Mutations in a nanobody against a DeoR family regulator

The target is a DeoR family transcriptional regulator from Thermaerobacter, possibly a single domain of it.

Target sequence: MLAEERRRQVLQWLEEEGRVQVTEVARRLAVSPMTVRRDLERLEADGLLVRTHGGALPVGVTTPRELPYASKRARQVEAKRKIGRLAASLVRAGETVILDAGSTTLEIARHLPPRITLKVVTNDLLIARELADREGIDVYLTGGQVRQGVYSLQGPETEAYLRATHVDRAFLGADGVDAVYGLSTTNRQKAPVKQAMLAAAERTYVVADHSKLGRRAFARFAGIGEVGALICDDQARDACASQLAALEEAGLEVLLAT

Starting nanobody, with each chain numbered sequentially: QGQLVESGGGLVQPGGSLRLSCADAGDNFGVHSYAWYRQAPGKERELVARIYATERTRYADFVKGRFTISRDNAKSTLYLQMNSLKPEDTAMYYCARRELYKRYRNSEYWGQGTRVTVSA

Predicted structure:
Amino acid sequence: MLAEERRRQVLQWLEEEGRVQVTEVARRLAVSPMTVRRDLERLEADGLLVRTHGGALPVGVTTPRELPYASKRARQVEAKRKIGRLAASLVRAGETVILDAGSTTLEIARHLPPRITLKVVTNDLLIARELADREGIDVYLTGGQVRQGVYSLQGPETEAYLRATHVDRAFLGADGVDAVYGLSTTNRQKAPVKQAMLAAAERTYVVADHSKLGRRAFARFAGIGEVGALICDDQARDACASQLAALEEAGLEVLLAT
Amino acid sequence: QGQLVESGGGLVQPGGSLRLSCADAGDNFGVHSYAWYRQAPGKERELVARIYATERTRYADFVKGRFTISRDNAKSTLYLQMNSLKPEDTAMYYCARRELYKRYRNSEYWGQGTRVTVSA
Repeated sequence: MLAEERRRQVLQWLEEEGRVQVTEVARRLAVSPMTVRRDLERLEADGLLVRTHGGALPVGVTTPRELPYASKRARQVEAKRKIGRLAASLVRAGETVILDAGSTTLEIARHLPPRITLKVVTNDLLIARELADREGIDVYLTGGQVRQGVYSLQGPETEAYLRATHVDRAFLGADGVDAVYGLSTTNRQKAPVKQAMLAAAERTYVVADHSKLGRRAFARFAGIGEVGALICDDQARDACASQLAALEEAGLEVLLAT
Repeated sequence: QGQLVESGGGLVQPGGSLRLSCADAGDNFGVHSYAWYRQAPGKERELVARIYATERTRYADFVKGRFTISRDNAKSTLYLQMNSLKPEDTAMYYCARRELYKRYRNSEYWGQGTRVTVSA
């Protein structure tokens, strides 16, 4: 097998399996681990993968760290506005919707049509405040414990509220949106709340700016097949073309906000 | 309203061409994923081509470069240009819009279909 053919095979396995390990590749190709390491070094140098201690991962796979709410809100401001406008446009008068906590979902609240009649369930203190004075909107704030610095409610009471709730649409944030790993968040205590939101809704959307694509955060809360669509900003078309293609191939519908 | 209306089907000789159209009178045409499916007598519906909201396209293997899916967002119209038609392409062709329901896999909203017959 020519070295170029071998490296193409490694990339194919990386695509199909989401990762490769030096020892497994060496076994499957009947070559030395050193030969595999040289191949991975060449592929990384060409920008086609990211090496790990014992193997490689696709380009764009990272583990984000949790940031304070103020820092999250300041990131990707225009992308979040685009997402908020598109997501808000999908809501119909008379519906009940869940808005998950987060700066991106806050932009959905800010872009809800004037005079819309709606019920909103949220675990986010800032979203509840944003909507509290809106005529025609009934706001239901979940119970639970406030997380310091992020203004969201979590815990058993929050989960129980959502499990007893049924809504037409739910819009959830994510810190990582990856075709193989799925949907993830930086805080483990958020995962059960997000899972309860997914179970409560007929139609589900994950809302995330392009910087979240191809990322794996600490706590997985859903597989790609467990949500109806991703709403992402249109900068992803140029900045994240391969991640978008992988998500579409995994069966996730992607809506690009302009 | 979301009604899908196909047109452009008909009888054509092998090697010929047809252009199918699908008008979607619904809102937000440009944000949806659309597909063409076909169903021959006694067979299950099968994907022919898909165009995503990202404008990326995907084709079934049997297409082999003969068909092109496209859309015109200004006219809210989806197209399938079919060239080098073969008798095996004889089928009812359906336009579909992806419906975004999560609890179960997303579903398709179907048009009524347009018939394509390829025969000598």

All structures and binding effects described here are computed rather than measured.

1. If T54N/K102H goes into the binder, is the predicted complex more or less stable? Much less stable, so the starting design remains the running best. There, binder Thr54 hydrogen-bonds to target Glu248 and rests against Val254 and Leu256, while binder Lys102 bonds to the target backbone at Leu198 and Glu202. The mutant cannot be placed reliably. Losing threonine's methyl group or lysine's reach could be responsible.

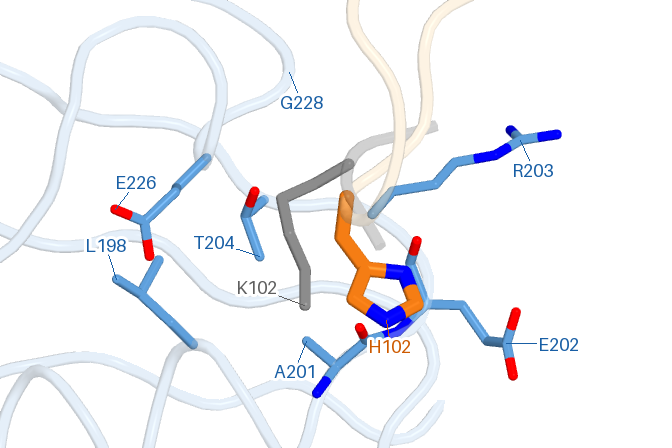
Binder mutation K102H, with the old side chain gray, the new one orange, and target residues including Leu198, Glu202 and Thr204 blue. Throughout, dashed lines are the polar contacts of just the one model drawn; the text follows the consensus of the predictions, so the two can differ.

2. If we swap in Y52D, does the binder hold onto the target any differently? Yes, it is predicted to lose hold. Binder Tyr52, in CDR2, lies against target Glu248. The mutant's placement is uncertain, but aspartate probably suffers from bringing a negative charge to an acidic patch.

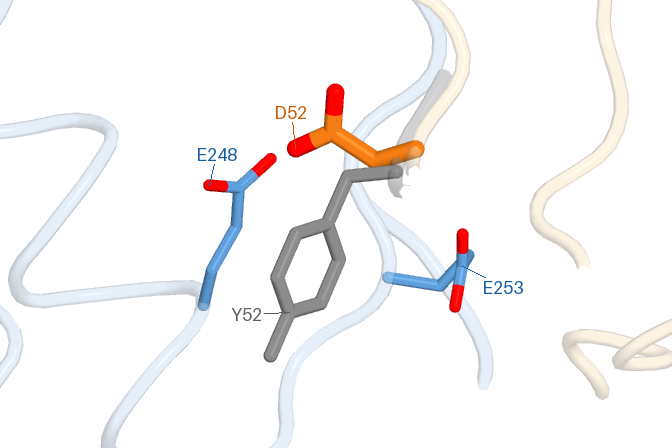
Y52D laid onto the earlier design's pose, beside target Glu248 and Glu253.

3. Is R58Y tolerated without loss of affinity? No, predicted affinity drops. Binder Arg58, in CDR2, only grazes target Glu249, and the mutant has no dependable pose. So light a contact explains little, though the positive charge may help at a distance.

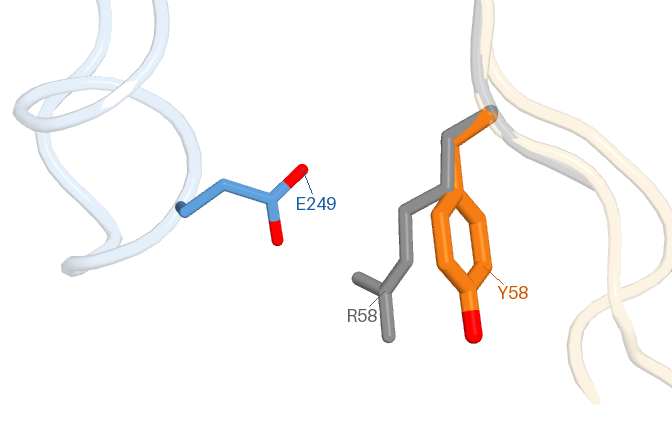
R58Y laid onto the earlier design's pose, beside target Glu249.

4. What happens to affinity when Y52F/R56G is introduced? Computed affinity falls sharply. In the running best, binder Tyr52 touches target Glu248, while binder Arg56 leans on target Ala245 and forms salt bridges with Glu248 and Glu249. No convincing complex emerges for the mutant. Glycine cannot make those bridges, which is a plausible cause, although the mutations are not separated here.

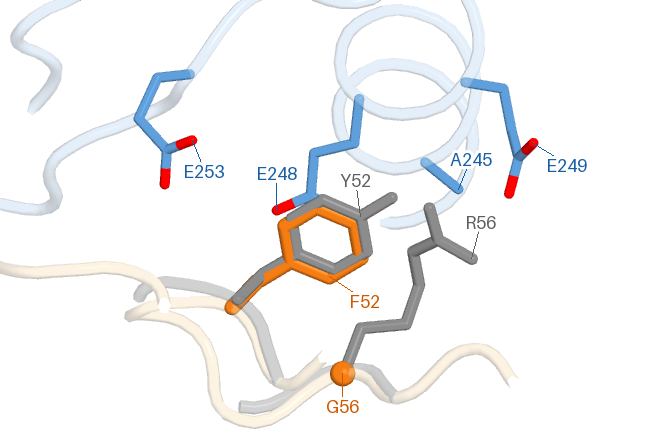
Y52F/R56G laid onto the earlier design's pose, with target Ala245, Glu248, Glu249 and Glu253.

5. Is it true that L100I leaves binding unaffected? No, predicted binding rises, and this design becomes the running best. Binder Leu100, in CDR3, contacts target Ala229 and Glu253. Isoleucine keeps these, adds Tyr205, Gly228 and Leu255, and hydrogen-bonds through its backbone to target Arg203. Its branching near the backbone may suit this strand-rich surface. Binder Glu99 also gains a salt bridge with target Arg203, and binder Tyr104 a backbone bond with target Gly225.

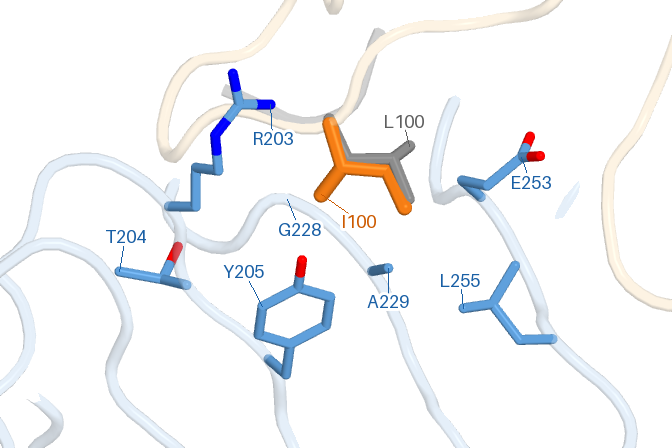
L100I among target residues including Arg203, Tyr205, Ala229, Glu253 and Leu255.

6. With Y52R in the binder, is the modelled complex more or less stable? About equally stable, so the mutation is not kept. Like tyrosine, binder Arg52 lies against target Glu248, and it adds a hydrogen bond to that residue's backbone and a salt bridge with target Glu253. Losses elsewhere may cancel these gains: binder Arg56 gives up target Glu249, and binder Ser33 loses its backbone bond to target Glu253.

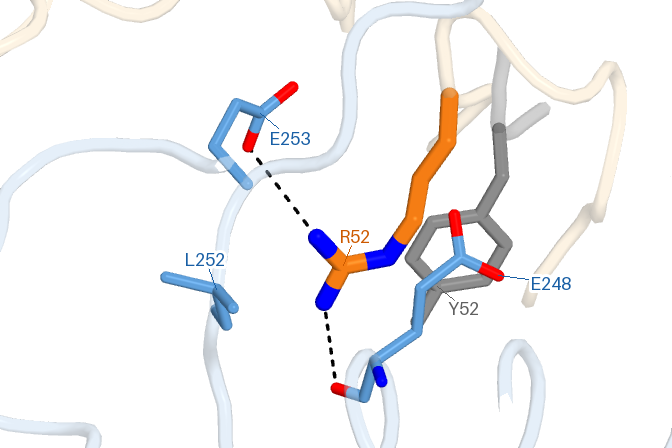
Y52R with target Glu248, Leu252 and Glu253.

7. Does swapping in T54Y/Y104T change the binder's hold? Yes, its predicted hold is far weaker. Beforehand, binder Thr54 fits against target Leu244 and hydrogen-bonds to Glu248, while binder Tyr104 touches target Gly225 and pairs with its backbone. The mutant's position is unresolved. A ring may be too large at position 54, but either mutation could contribute.

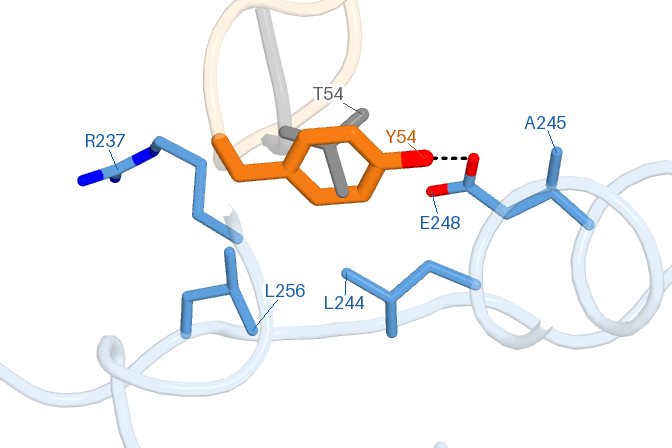
T54Y with target Arg237, Leu244, Ala245, Glu248 and Leu256.

8. Can the binder take Y52F/R103G/Y104P without losing affinity? Yes, and predicted affinity even improves, so all three join L100I in the running best. Binder Phe52 still meets target Glu248, without the hydroxyl. Binder Gly103, like the arginine before it, only brushes the target near Gly225 and Val227, and binder Pro104 loses tyrosine's backbone bond to Gly225. However, binder Tyr101 gains backbone pairing with target Thr204, and binder Arg105 a salt bridge with target Glu202, which stops pairing with binder Lys102. Glycine and proline may reshape CDR3 favorably, though this design cannot credit any one mutation.

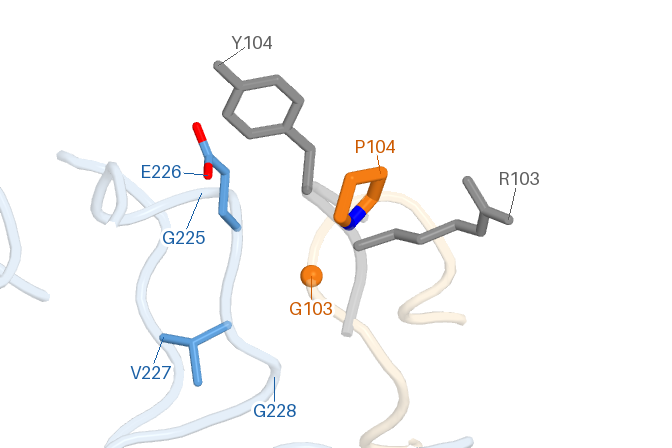
R103G/Y104P beside target Gly225, Glu226, Val227 and Gly228.

9. How does affinity respond to R105N? It is predicted to fall. Binder Arg105 forms a salt bridge with target Glu202, whereas the shorter, neutral asparagine finds no lasting partner. Binder Tyr101 also loses its backbone bonding to target Thr204, suggesting that the bridge helps position the loop.

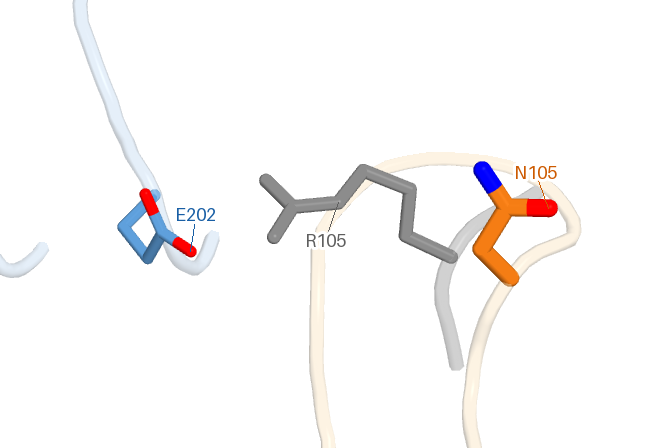
R105N with target Glu202.

10. Would R98H/K102M/G103N leave binding unaffected? No, computed binding drops steeply. In the running best, binder Arg98 rests on target Glu253, binder Lys102 hydrogen-bonds to the target backbone at Ala199 and Ala201, and binder Gly103 skims the surface. The mutant yields no trustworthy arrangement. Reduced positive charge, methionine's inability to donate those bonds and a less flexible loop are all possible causes.

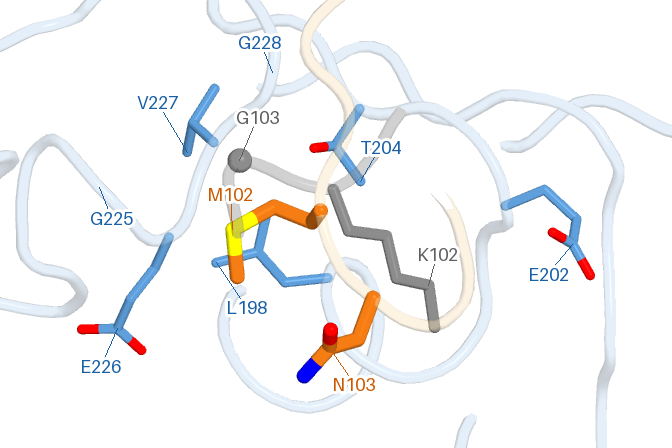
K102M/G103N with target residues including Leu198, Glu202, Thr204 and Gly225.

11. If R56S/R98K goes in, is the predicted complex more or less stable? Far less stable. Binder Arg56 bridges to target Glu248 and Glu249, and binder Arg98 lies on target Glu253, but the replacements' contacts cannot be established. Serine lacks the charge and length for those bridges, and lysine may not reproduce arginine's flat packing surface.

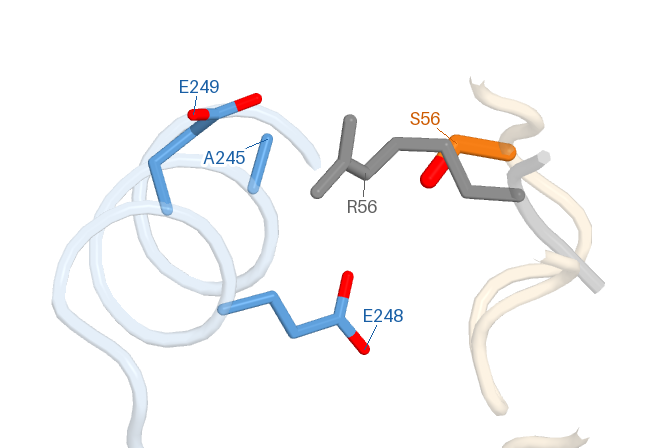
R56S with target Ala245, Glu248 and Glu249.

12. If we swap in Y34M/S107K, does the binder hold on any differently? Yes, it is predicted to hold on much better, and both mutations enter the running best. Neither binder position, 34 in CDR1 or 107 in CDR3, makes a persistent target contact before or after. Instead, binder Val31 gains backbone pairing with target Leu256, and binder His32 settles against target Leu255. The effect appears indirect, and the contacts do not reveal which mutation causes it.

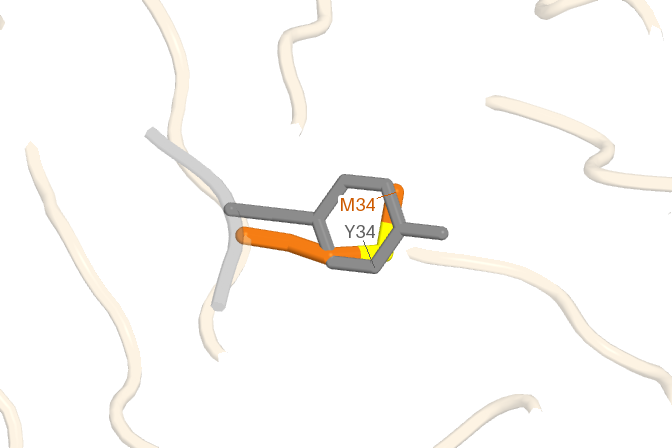
Y34M, with no target residue close enough to be drawn.

13. Is S33A/N106P tolerated without loss of affinity? No, much of the predicted affinity is lost. Binder Ser33 hydrogen-bonds to target Glu253 through both side chain and backbone, and binder Asn106 bonds to the backbone of target Gly228. Alanine hardly reaches Glu253, proline has no regular contact, and binder Val31 no longer pairs with target Leu256. The missing polar groups probably help anchor their loops.

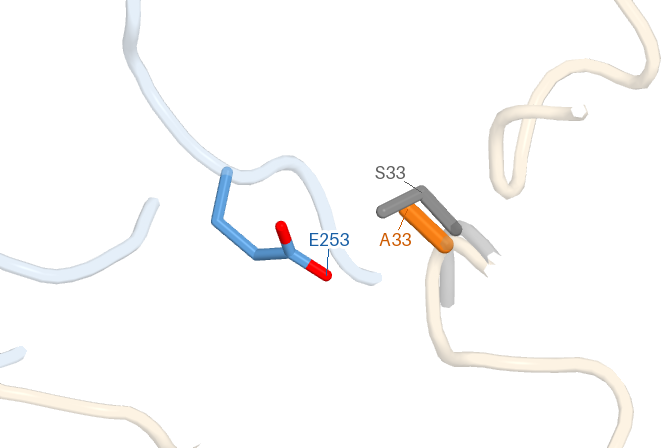
S33A with target Glu253.

14. What happens to affinity with V31Y/T54F? Modelled affinity falls greatly. Binder Val31 nestles against target Leu86 and Leu256, while binder Thr54 contacts target Leu244 and hydrogen-bonds to Glu248. No clear binding mode is found for the mutant. Aromatic rings may crowd either site, and phenylalanine lacks threonine's hydroxyl.

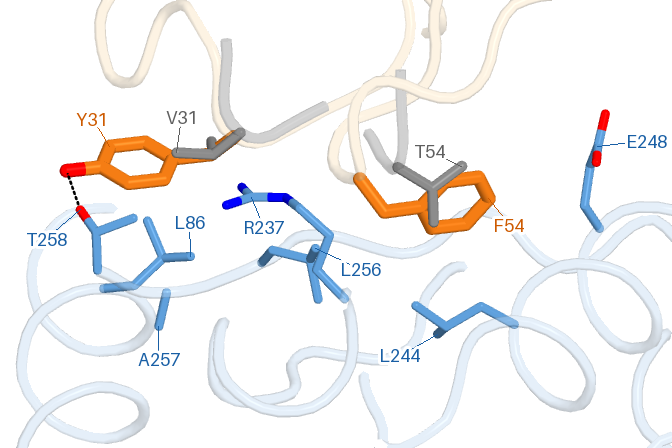
V31Y/T54F with target residues including Leu86, Leu244, Glu248 and Leu256.

15. Is it true that G103R leaves binding unaffected? No, predicted binding drops markedly, so glycine stays. Binder Gly103 lightly touches target Gly225, Val227 and Gly228, whereas the restored arginine makes no sustained contact. Farther away, binder Asn28 and Val31 lose target Leu86, and Asn28 loses its bond to target Ser89. Glycine may permit a turn beside binder Pro104 that seats the whole nanobody better.

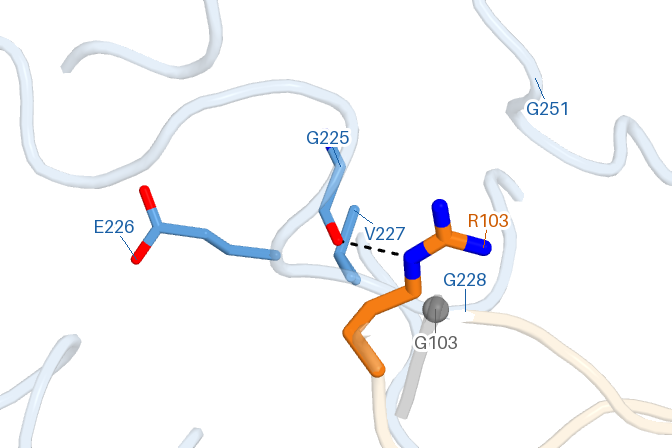
G103R with target Gly225, Glu226, Val227, Gly228 and Gly251.

The best design overall carries Y34M/Y52F/L100I/R103G/Y104P/S107K and is predicted to bind far better than the start, with a confidently modelled interface.

Final sequence: QGQLVESGGGLVQPGGSLRLSCADAGDNFGVHSMAWYRQAPGKERELVARIFATERTRYADFVKGRFTISRDNAKSTLYLQMNSLKPEDTAMYYCARREIYKGPRNKEYWGQGTRVTVSA

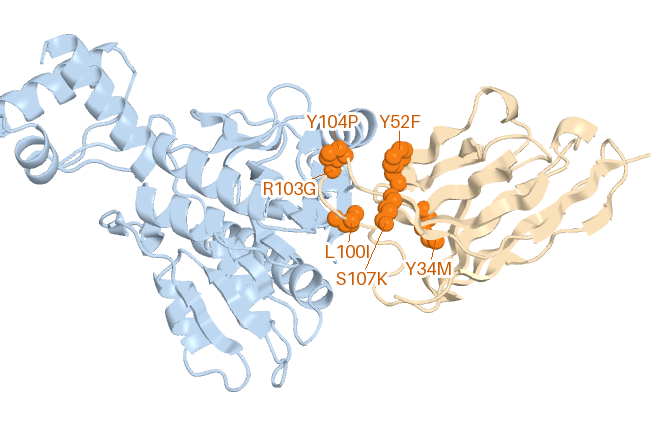
The final complex, with the target pale blue, the binder pale orange and side chains that differ from the start as orange spheres.

Against this target, the predictions favor positive charges and hydrogen-bond donors facing its glutamates: binder Arg56 at target Glu248 and Glu249, binder Ser33 and Arg98 at target Glu253, and binder Thr54 at target Glu248. Binder position 52 accepts an aromatic ring or arginine. Arginine is also preferred at binder positions 58 and 105, although neither is a main contact in the final complex.

Along the target's strands, they favor compact, branched side chains and backbone pairing. Binder Ile100 sits against target Tyr205 and Ala229, binder Val31 pairs with target Leu256, and binder Tyr101 pairs with target Thr204. Binder Lys102 and Asn106 supply polar groups for the target's backbone, while Gly103 and the Met34/Lys107 combination seem to help indirectly.

The predictions argue against aspartate at binder position 52 and, in the final loop, arginine at 103. Replacing Thr54, especially with a ring, or stripping the polar groups from positions 33, 56, 102 and 106 also looks unfavorable, though that evidence comes only from combined mutations.